# Side-chain changes in a nanobody against ribosomal protein uL18

The target was bacterial large ribosomal subunit protein uL18: MGLYKKVNRNEKRLIRHKRIRKKVFGTAERPRLCVYKSLKYIYAQIIDDEKGHTLVAASSLEPEIKSRLTSTKSIEAAQYIGRVIAERAKEKGITKVVFDRGGYPYHGRVKALADAAREAGLEF

The starting nanobody, numbered sequentially along its chain, was: EVQLVESGGGVVQPGGSLRLSCAASGFTFNNYYDYWYRQAAGIERELIASILAVGTTSYVDSVKGRFTISRDNSENTMYLQMNSLRAEDTGLYYCARIVLDPGYYGELYEYWGQGTLVTVSS

Modelled complex:
């Protein structure tokens, strides 16, 4: 029997994210870049909301990424994941996204990830 | 009810191979981050391999080239093929699955198996 741990629950964040999602929708032509944070890791996904498919993903949990980072949840980790998700997106021909801050404030790690993704060539 | 169940552990000689399976049931999404970790006696858990939602794999240096993580979505099963086994690979191997809800809320759930024992000894 599997035991699971949820991401740190933040009911106010989830309410804000629900409101954001009313206005943010990804398509195949301009999919949704979304950020998630857990206690230990940062995750980024690029999602086609029409099909419910993840097109591109990156996370500081990946052993090869983790080995290059001092911390898997720092500003520096967020910057690295932003660069990685953008590079992987370009390999799949994705250059335009709609950004979804995931109900988080747009600063700190979320901003760092977004800025790095833009610098690496994602348009949003 | 959501479950992850590992199997395939056992005793093998150095240089041998084992294939671990992680059978998943009860999951309704197909957007998974799956990974294996291991724990030797007295040592903290080590995350050794991951496979992301889009199939991207990543390995810690100590197993790279020897271990292969894979996933068969039609069978709801993740695998770890372990070749060229060494004594230091002995430990309890766990699978884990992270589900990132692709819907409007973007919730993250993590599930863990109970572990399967791998012993590499002559």
């Amino acid at each position: 029997m599997g035991l699971y741990k949820k991401v740190n629950r933040n009911e106010k964040r989830l309410i804000r994210h629900k409101r954001i999602r009313k206005k943010v929708f990804g398509t195949a032509e301009r999919p949704r870049l979304c950020v998630y944070k857990s206690l230990k890791y940062i995750y980024a996904q690029i999602i086609d909301d029409e099909k419910g498919h993840t097109l591109v993903a990156a996370s500081s949990l990946e052993p090869e990424i983790k080995s290059r980072l001092t911390s898997t949840k720092s500003i520096e980790a967020a910057q690295y994941i932003g660069r990685v998700i953008a590079e992987r997106a370009k390999e799949k021909g994705i250059t335009k996204v709609v950004f979804d801050r995931g109900g988080y404030p747009y600063h700190g790690r979320v901003k760092a990830l977004a800025d790095a993704a833009r610098e690496a060539g994602l348009e949003f | 009810e959501v479950q992850l169940v590992e199997s395939g552990g056992g005793v093998v000689q150095p240089g041998g191979s084992l294939r671990l399976s992680c059978a998943a049931s009860g999951f309704t999404f197909n957007n998974y981050y799956d990974y294996w970790y291991r724990q030797a006696a007295g040592i903290e858990r080590e995350l050794i391999a991951s496979i992301l939602a889009v199939g991207t794999t990543s390995y810690v240096d100590s197993v790279k080239g020897r271990f292969t993580i894979s996933r068969d979505n039609s069978e709801n099963t993740m695998y770890l093929q372990m070749n060229s086994l060494r004594a230091e690979d002995t430990g309890l191997y766990y699978c884990a699955r992270i589900v990132l809800d692709p819907g409007y809320y973007g919730e993250l759930y993590e599930y863990w198996g109970q572990g399967t024992l791998v012993t590499v000894s002559s």

Every structure and every effect on binding described here came from computational prediction, not measurement.

## 1. Position 58

The bottom line on tyrosine in place of Ser58, in the binder's CDR2, was much poorer predicted binding. Serine had rested against target Glu64 and hydrogen-bonded to its backbone. The variant could not be placed reliably on the target, perhaps because the ring was too bulky. The starting design remained the template, the best design so far and the basis for the next round.

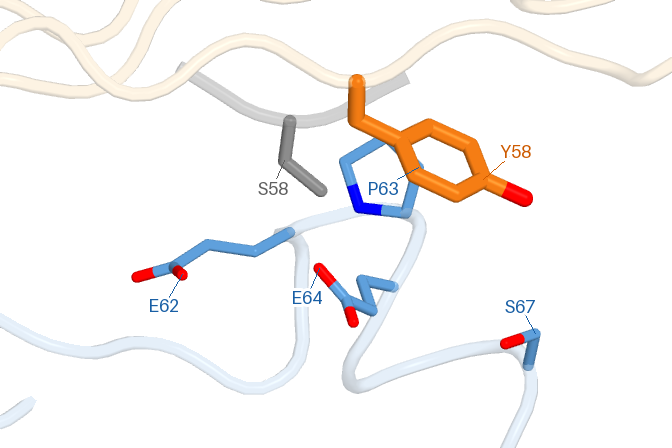
Tyrosine (orange) in place of binder Ser58 (gray), with target Glu62, Pro63, Glu64 and Ser67 (blue). Dashes in these pictures mark polar contacts in a single prediction; the text counts only contacts that most of the models share.

## 2. Positions 50, 104 and 111

If tyrosine went in place of Ser50, asparagine in place of Tyr104 and valine in place of Tyr111, the template was expected to remain by far the better binder. Ser50 in CDR2 and the two CDR3 tyrosines had only grazed the target. The variant gave no dependable binding arrangement, and no single mutation could be blamed.

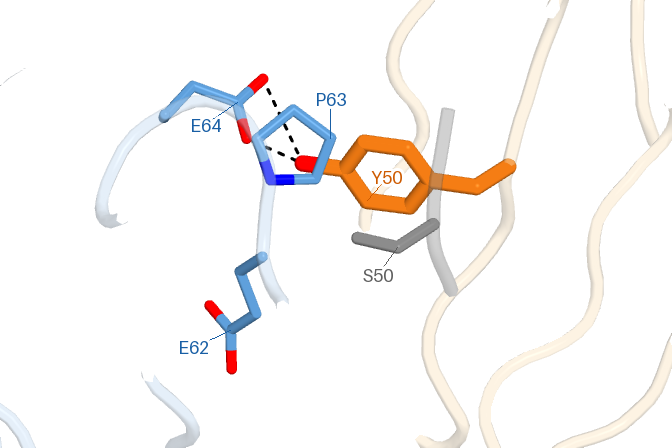
Tyrosine in place of binder Ser50, with target Glu62, Pro63 and Glu64.

## 3. Position 53

Judged against the template, the variant with proline in place of Ala53 had a firmer predicted hold. This CDR2 alanine had made no lasting contact, whereas proline lay against Thr54 and Ala57 on a target strand. Its ring probably added nonpolar surface and stiffened the loop, although binder Tyr33 lost its packing with target Ser59. Pro53 was carried forward.

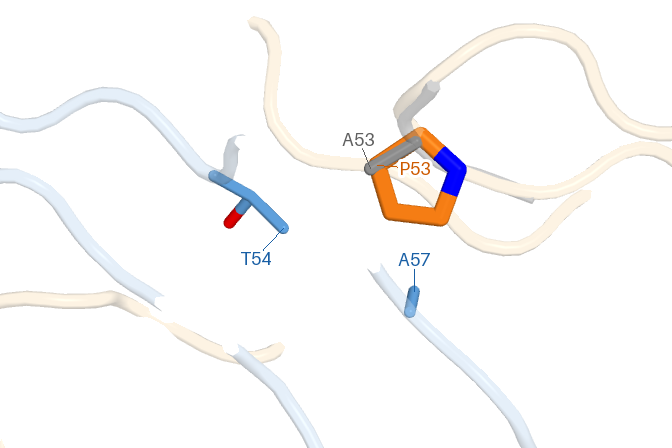
Proline in place of binder Ala53, with target Thr54 and Ala57.

## 4. Positions 98, 102 and 106

For valine in place of Ile98 and asparagine in place of both Pro102 and Gly106, all in CDR3, the computed binding verdict was favorable. Valine preserved the contact with target Tyr43. Asn102 kept proline's contacts with target Arg32 and Ile47, adding a backbone hydrogen bond to Arg21 and a side-chain one to Thr54. Asn106 settled against target His17, which glycine had only brushed. The amides plausibly suited this polar surface, but no mutation was tested alone. All three entered the template.

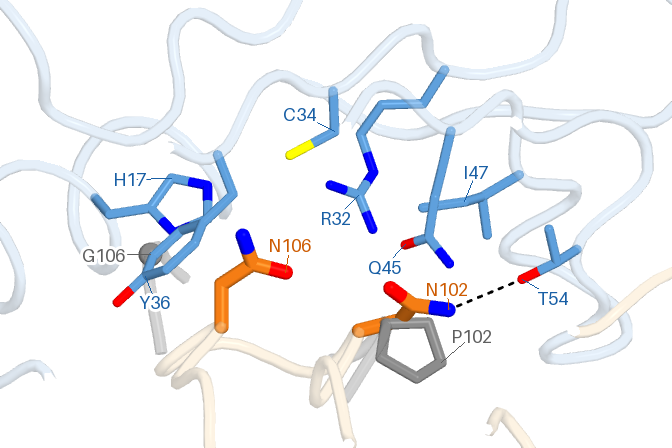
Asparagine in place of binder Pro102 and Gly106, with target residues including His17, Arg32, Ile47 and Thr54.

## 5. Position 110

The binder with phenylalanine in place of Glu110 roughly matched the template in predicted binding. This CDR3 position exchanged a main-chain hydrogen bond with target Lys6 for nonpolar contact with target Leu61. Elsewhere, binder Tyr35 gained a hydrogen bond and binder Tyr59 lost one. Gains and losses appeared to cancel, and Glu110 stayed.

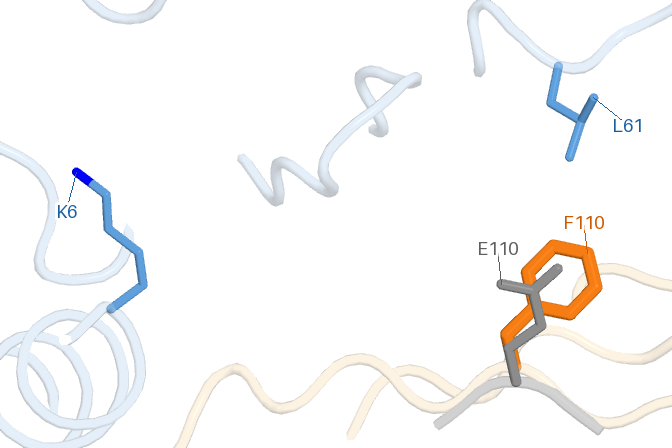
Phenylalanine in place of binder Glu110, with target Lys6 and Leu61.

## 6. Position 53

The upshot of methionine in place of Pro53 was poorer predicted binding. In this template proline touched target Gln45 and Ala57 only lightly, but methionine found no steady partner despite its length. Proline's value may therefore have lain more in shaping the loop than in direct contact, and it was retained.

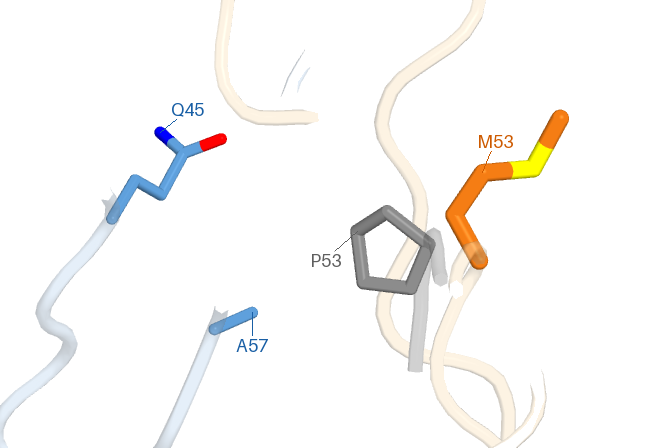
Methionine in place of binder Pro53, with target Gln45 and Ala57.

## 7. Position 98

With tyrosine in place of Val98, the template was expected to be about equalled as a binder. Valine had leaned on target Tyr43, while the larger ring reached target Leu61 instead, and binder Asn31 lost its hydrogen bond to target Gln45. One packing partner seemed to substitute for another. The template kept valine.

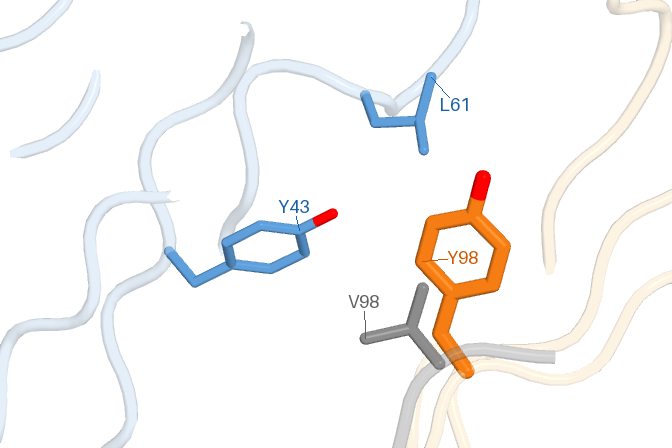
Tyrosine in place of binder Val98, with target Tyr43 and Leu61.

## 8. Positions 50, 100 and 104

Compared with the template, the variant with methionine in place of Ser50, tyrosine in place of Leu100 and proline in place of Tyr104 had a far looser modelled hold. Met50 pressed on target Leu61, Glu62 and Pro63. Tyr100 hydrogen-bonded to target Arg32 but gave up leucine's contacts with target Tyr36 and Tyr43, and Pro104 scarcely reached target Arg21, where tyrosine had rested. Binder Ser58 also lost its hydrogen bond. Crowding, lost packing or a distorted loop could each have contributed, and no mutation was kept.

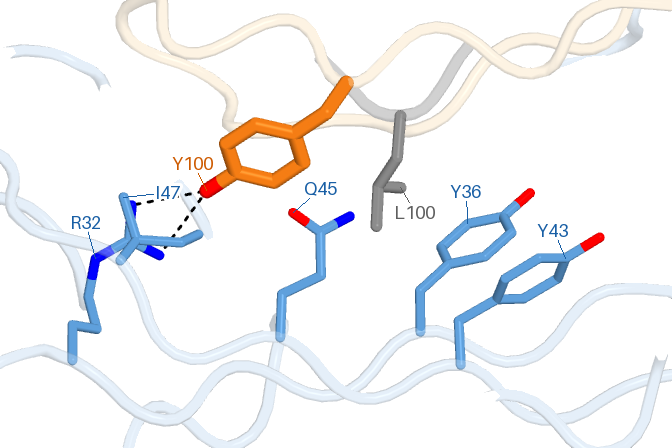
Tyrosine in place of binder Leu100, with target Arg32, Tyr36, Tyr43, Gln45 and Ile47.

## 9. Position 58

For glutamine in place of Ser58, the predicted binding verdict was strongly unfavorable. Glutamine preserved serine's contacts and even added a hydrogen bond to target Glu62, but neighboring binder Tyr59 lost its backbone hydrogen bond to target Glu64. The contacts alone hardly explained so large a decline. Together with the first round, the result suggested a need for a small side chain, and serine stayed.

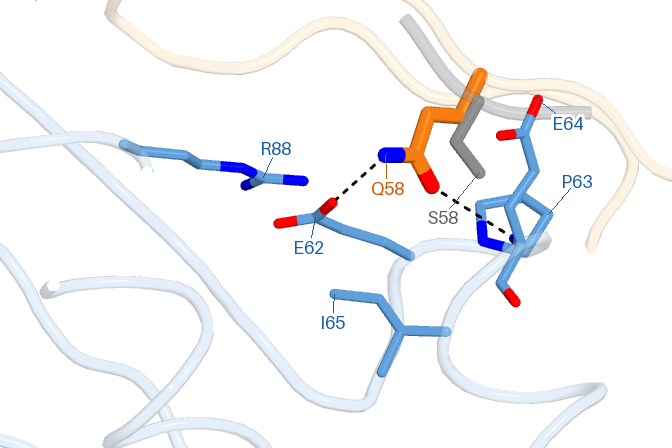
Glutamine in place of binder Ser58, with target residues including Glu62, Pro63 and Glu64.

## 10. Positions 52, 53 and 102

The binder with tyrosine in place of Leu52, serine in place of Pro53 and methionine in place of Asn102 was predicted to fall far short of the template. Tyr52 formed hydrogen bonds to target Gln45 and Thr54, but Ser53 had no stable contact. Met102 kept only the backbone bond to target Arg32, and binder Val54 lost its packing on the target strand. These losses may have outweighed the new bonds, though the mutations' effects could not be separated. The template was unchanged.

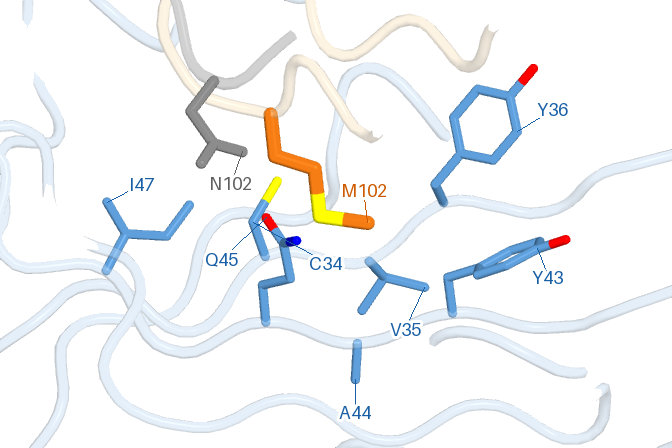
Methionine in place of binder Asn102, with target residues including Tyr36, Tyr43, Gln45 and Ile47.

## 11. Position 54

The net result of leucine in place of Val54 was essentially unchanged predicted binding. This CDR2 side chain shifted from target Thr54 and Leu55 to Leu55 and Val56. The largely nonpolar stretch of strand apparently accepted either aliphatic residue, and valine remained.

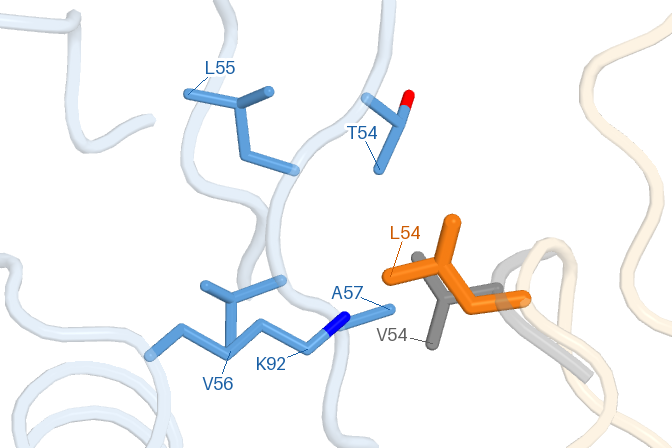
Leucine in place of binder Val54, with target residues including Thr54, Leu55 and Val56.

## 12. Position 52

If aspartate went in place of Leu52, the template was expected to be outperformed as a binder. Aspartate kept the contact with target Ala57 but brought a negative charge close to target Glu62, normally a penalty, so its own contacts did not explain the gain. Binder Tyr33, however, acquired hydrogen bonds to the backbone of target Ala58 and Ser59. The smaller CDR2 side chain may have let that ring seat better. Asp52 joined the template.

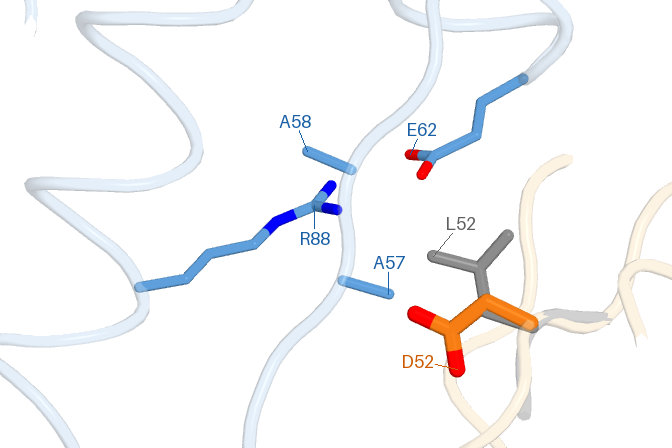
Aspartate in place of binder Leu52, with target Ala57, Ala58, Glu62 and Arg88.

## 13. Position 54

Set against the template, the variant with lysine in place of Val54 had a looser predicted hold. Lysine kept the contact with target Leu55 but not Thr54, and binder Leu100 parted from target Tyr36. Since leucine had been tolerated, the likely problem was a long, charged side chain on a mostly nonpolar patch. Valine was kept.

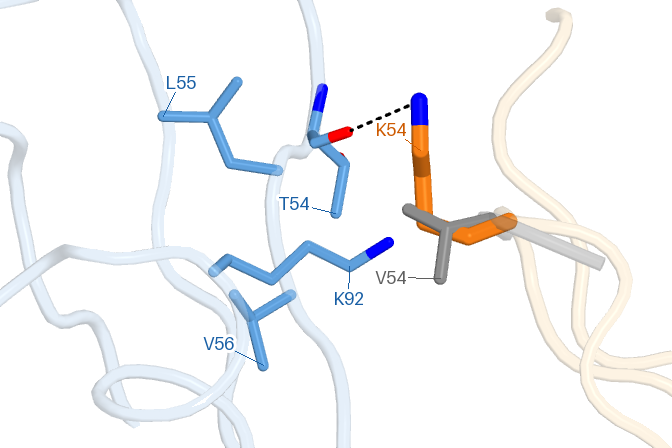
Lysine in place of binder Val54, with target Thr54, Leu55, Val56 and Lys92.

## 14. Position 33

On glutamate in place of Tyr33, the computed binding verdict was heavily unfavorable. This CDR1 tyrosine had spanned target Tyr43, Ala57, Ala58, Ser59 and Glu62, hydrogen-bonding to the last three. Glutamate retained only the contact with Tyr43. It lacked the ring's broad surface, and its charge may have been repelled by target Glu62. The mutation was not adopted.

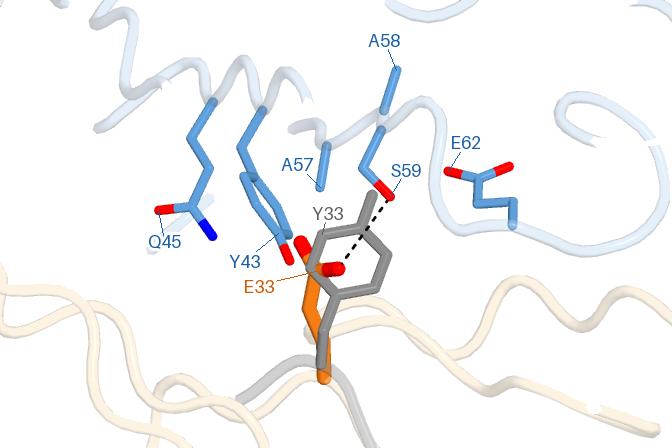
Glutamate in place of binder Tyr33, with target Tyr43, Gln45, Ala57, Ala58, Ser59 and Glu62.

## 15. Position 107

The binder with serine in place of Glu107 was predicted to bind about as well as the template. The CDR3 glutamate had lain against Leu14 on a target helix, which serine barely reached, while binder Tyr104 gained contact with target Arg21. The lost packing seemed minor or compensated, and Glu107 remained.

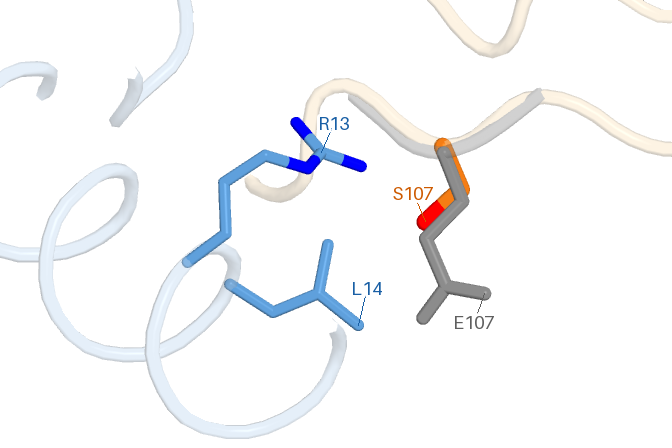
Serine in place of binder Glu107, with target Arg13 and Leu14.

## What the predictions favored

The best design of the series was the template from round 12, with far better predicted binding than the start. It carried Asp52, Pro53, Val98, Asn102 and Asn106: EVQLVESGGGVVQPGGSLRLSCAASGFTFNNYYDYWYRQAAGIERELIASIDPVGTTSYVDSVKGRFTISRDNSENTMYLQMNSLRAEDTGLYYCARVVLDNGYYNELYEYWGQGTLVTVSS

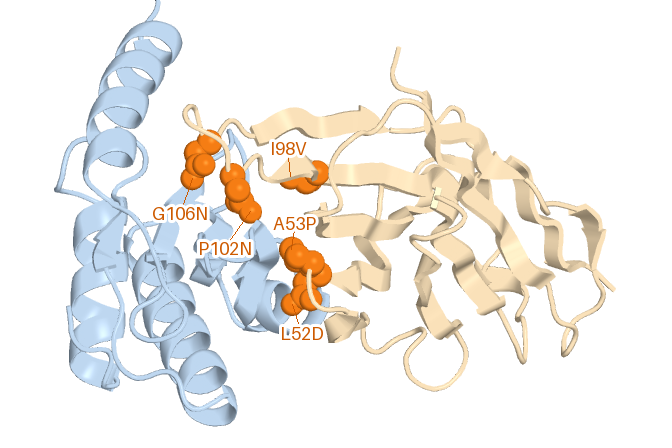
The whole final complex, with the target pale blue, the binder pale orange and side chains that differ from the start as orange spheres.

The predictions favored a binder that covered the target's strands and the adjoining Leu61 to Glu64 segment. Binder Tyr33 was central, supplying both a broad ring and hydrogen bonds. In CDR2, the preferred residues were aspartate over leucine at 52, proline at 53, an aliphatic side chain at 54 and a small serine at 58. Beside that serine, binder Tyr59 and Lys64 engaged target Glu64 through a backbone hydrogen bond and a salt bridge.

In CDR3, Leu100 and Leu108 covered target Tyr36 and Tyr43, while Asn102 and Asn106 offered hydrogen bonds, though the asparagines were favored only as a group with Val98. Positions 98, 107 and 110 tolerated the single mutations tried.

The predictions argued against glutamate at binder position 33, methionine at 53, lysine at 54 and larger side chains at 58. Both combinations that enlarged Ser50 and replaced Tyr104 also fared badly. Added contacts were no guarantee of better predicted binding when they came with the loss of existing ones.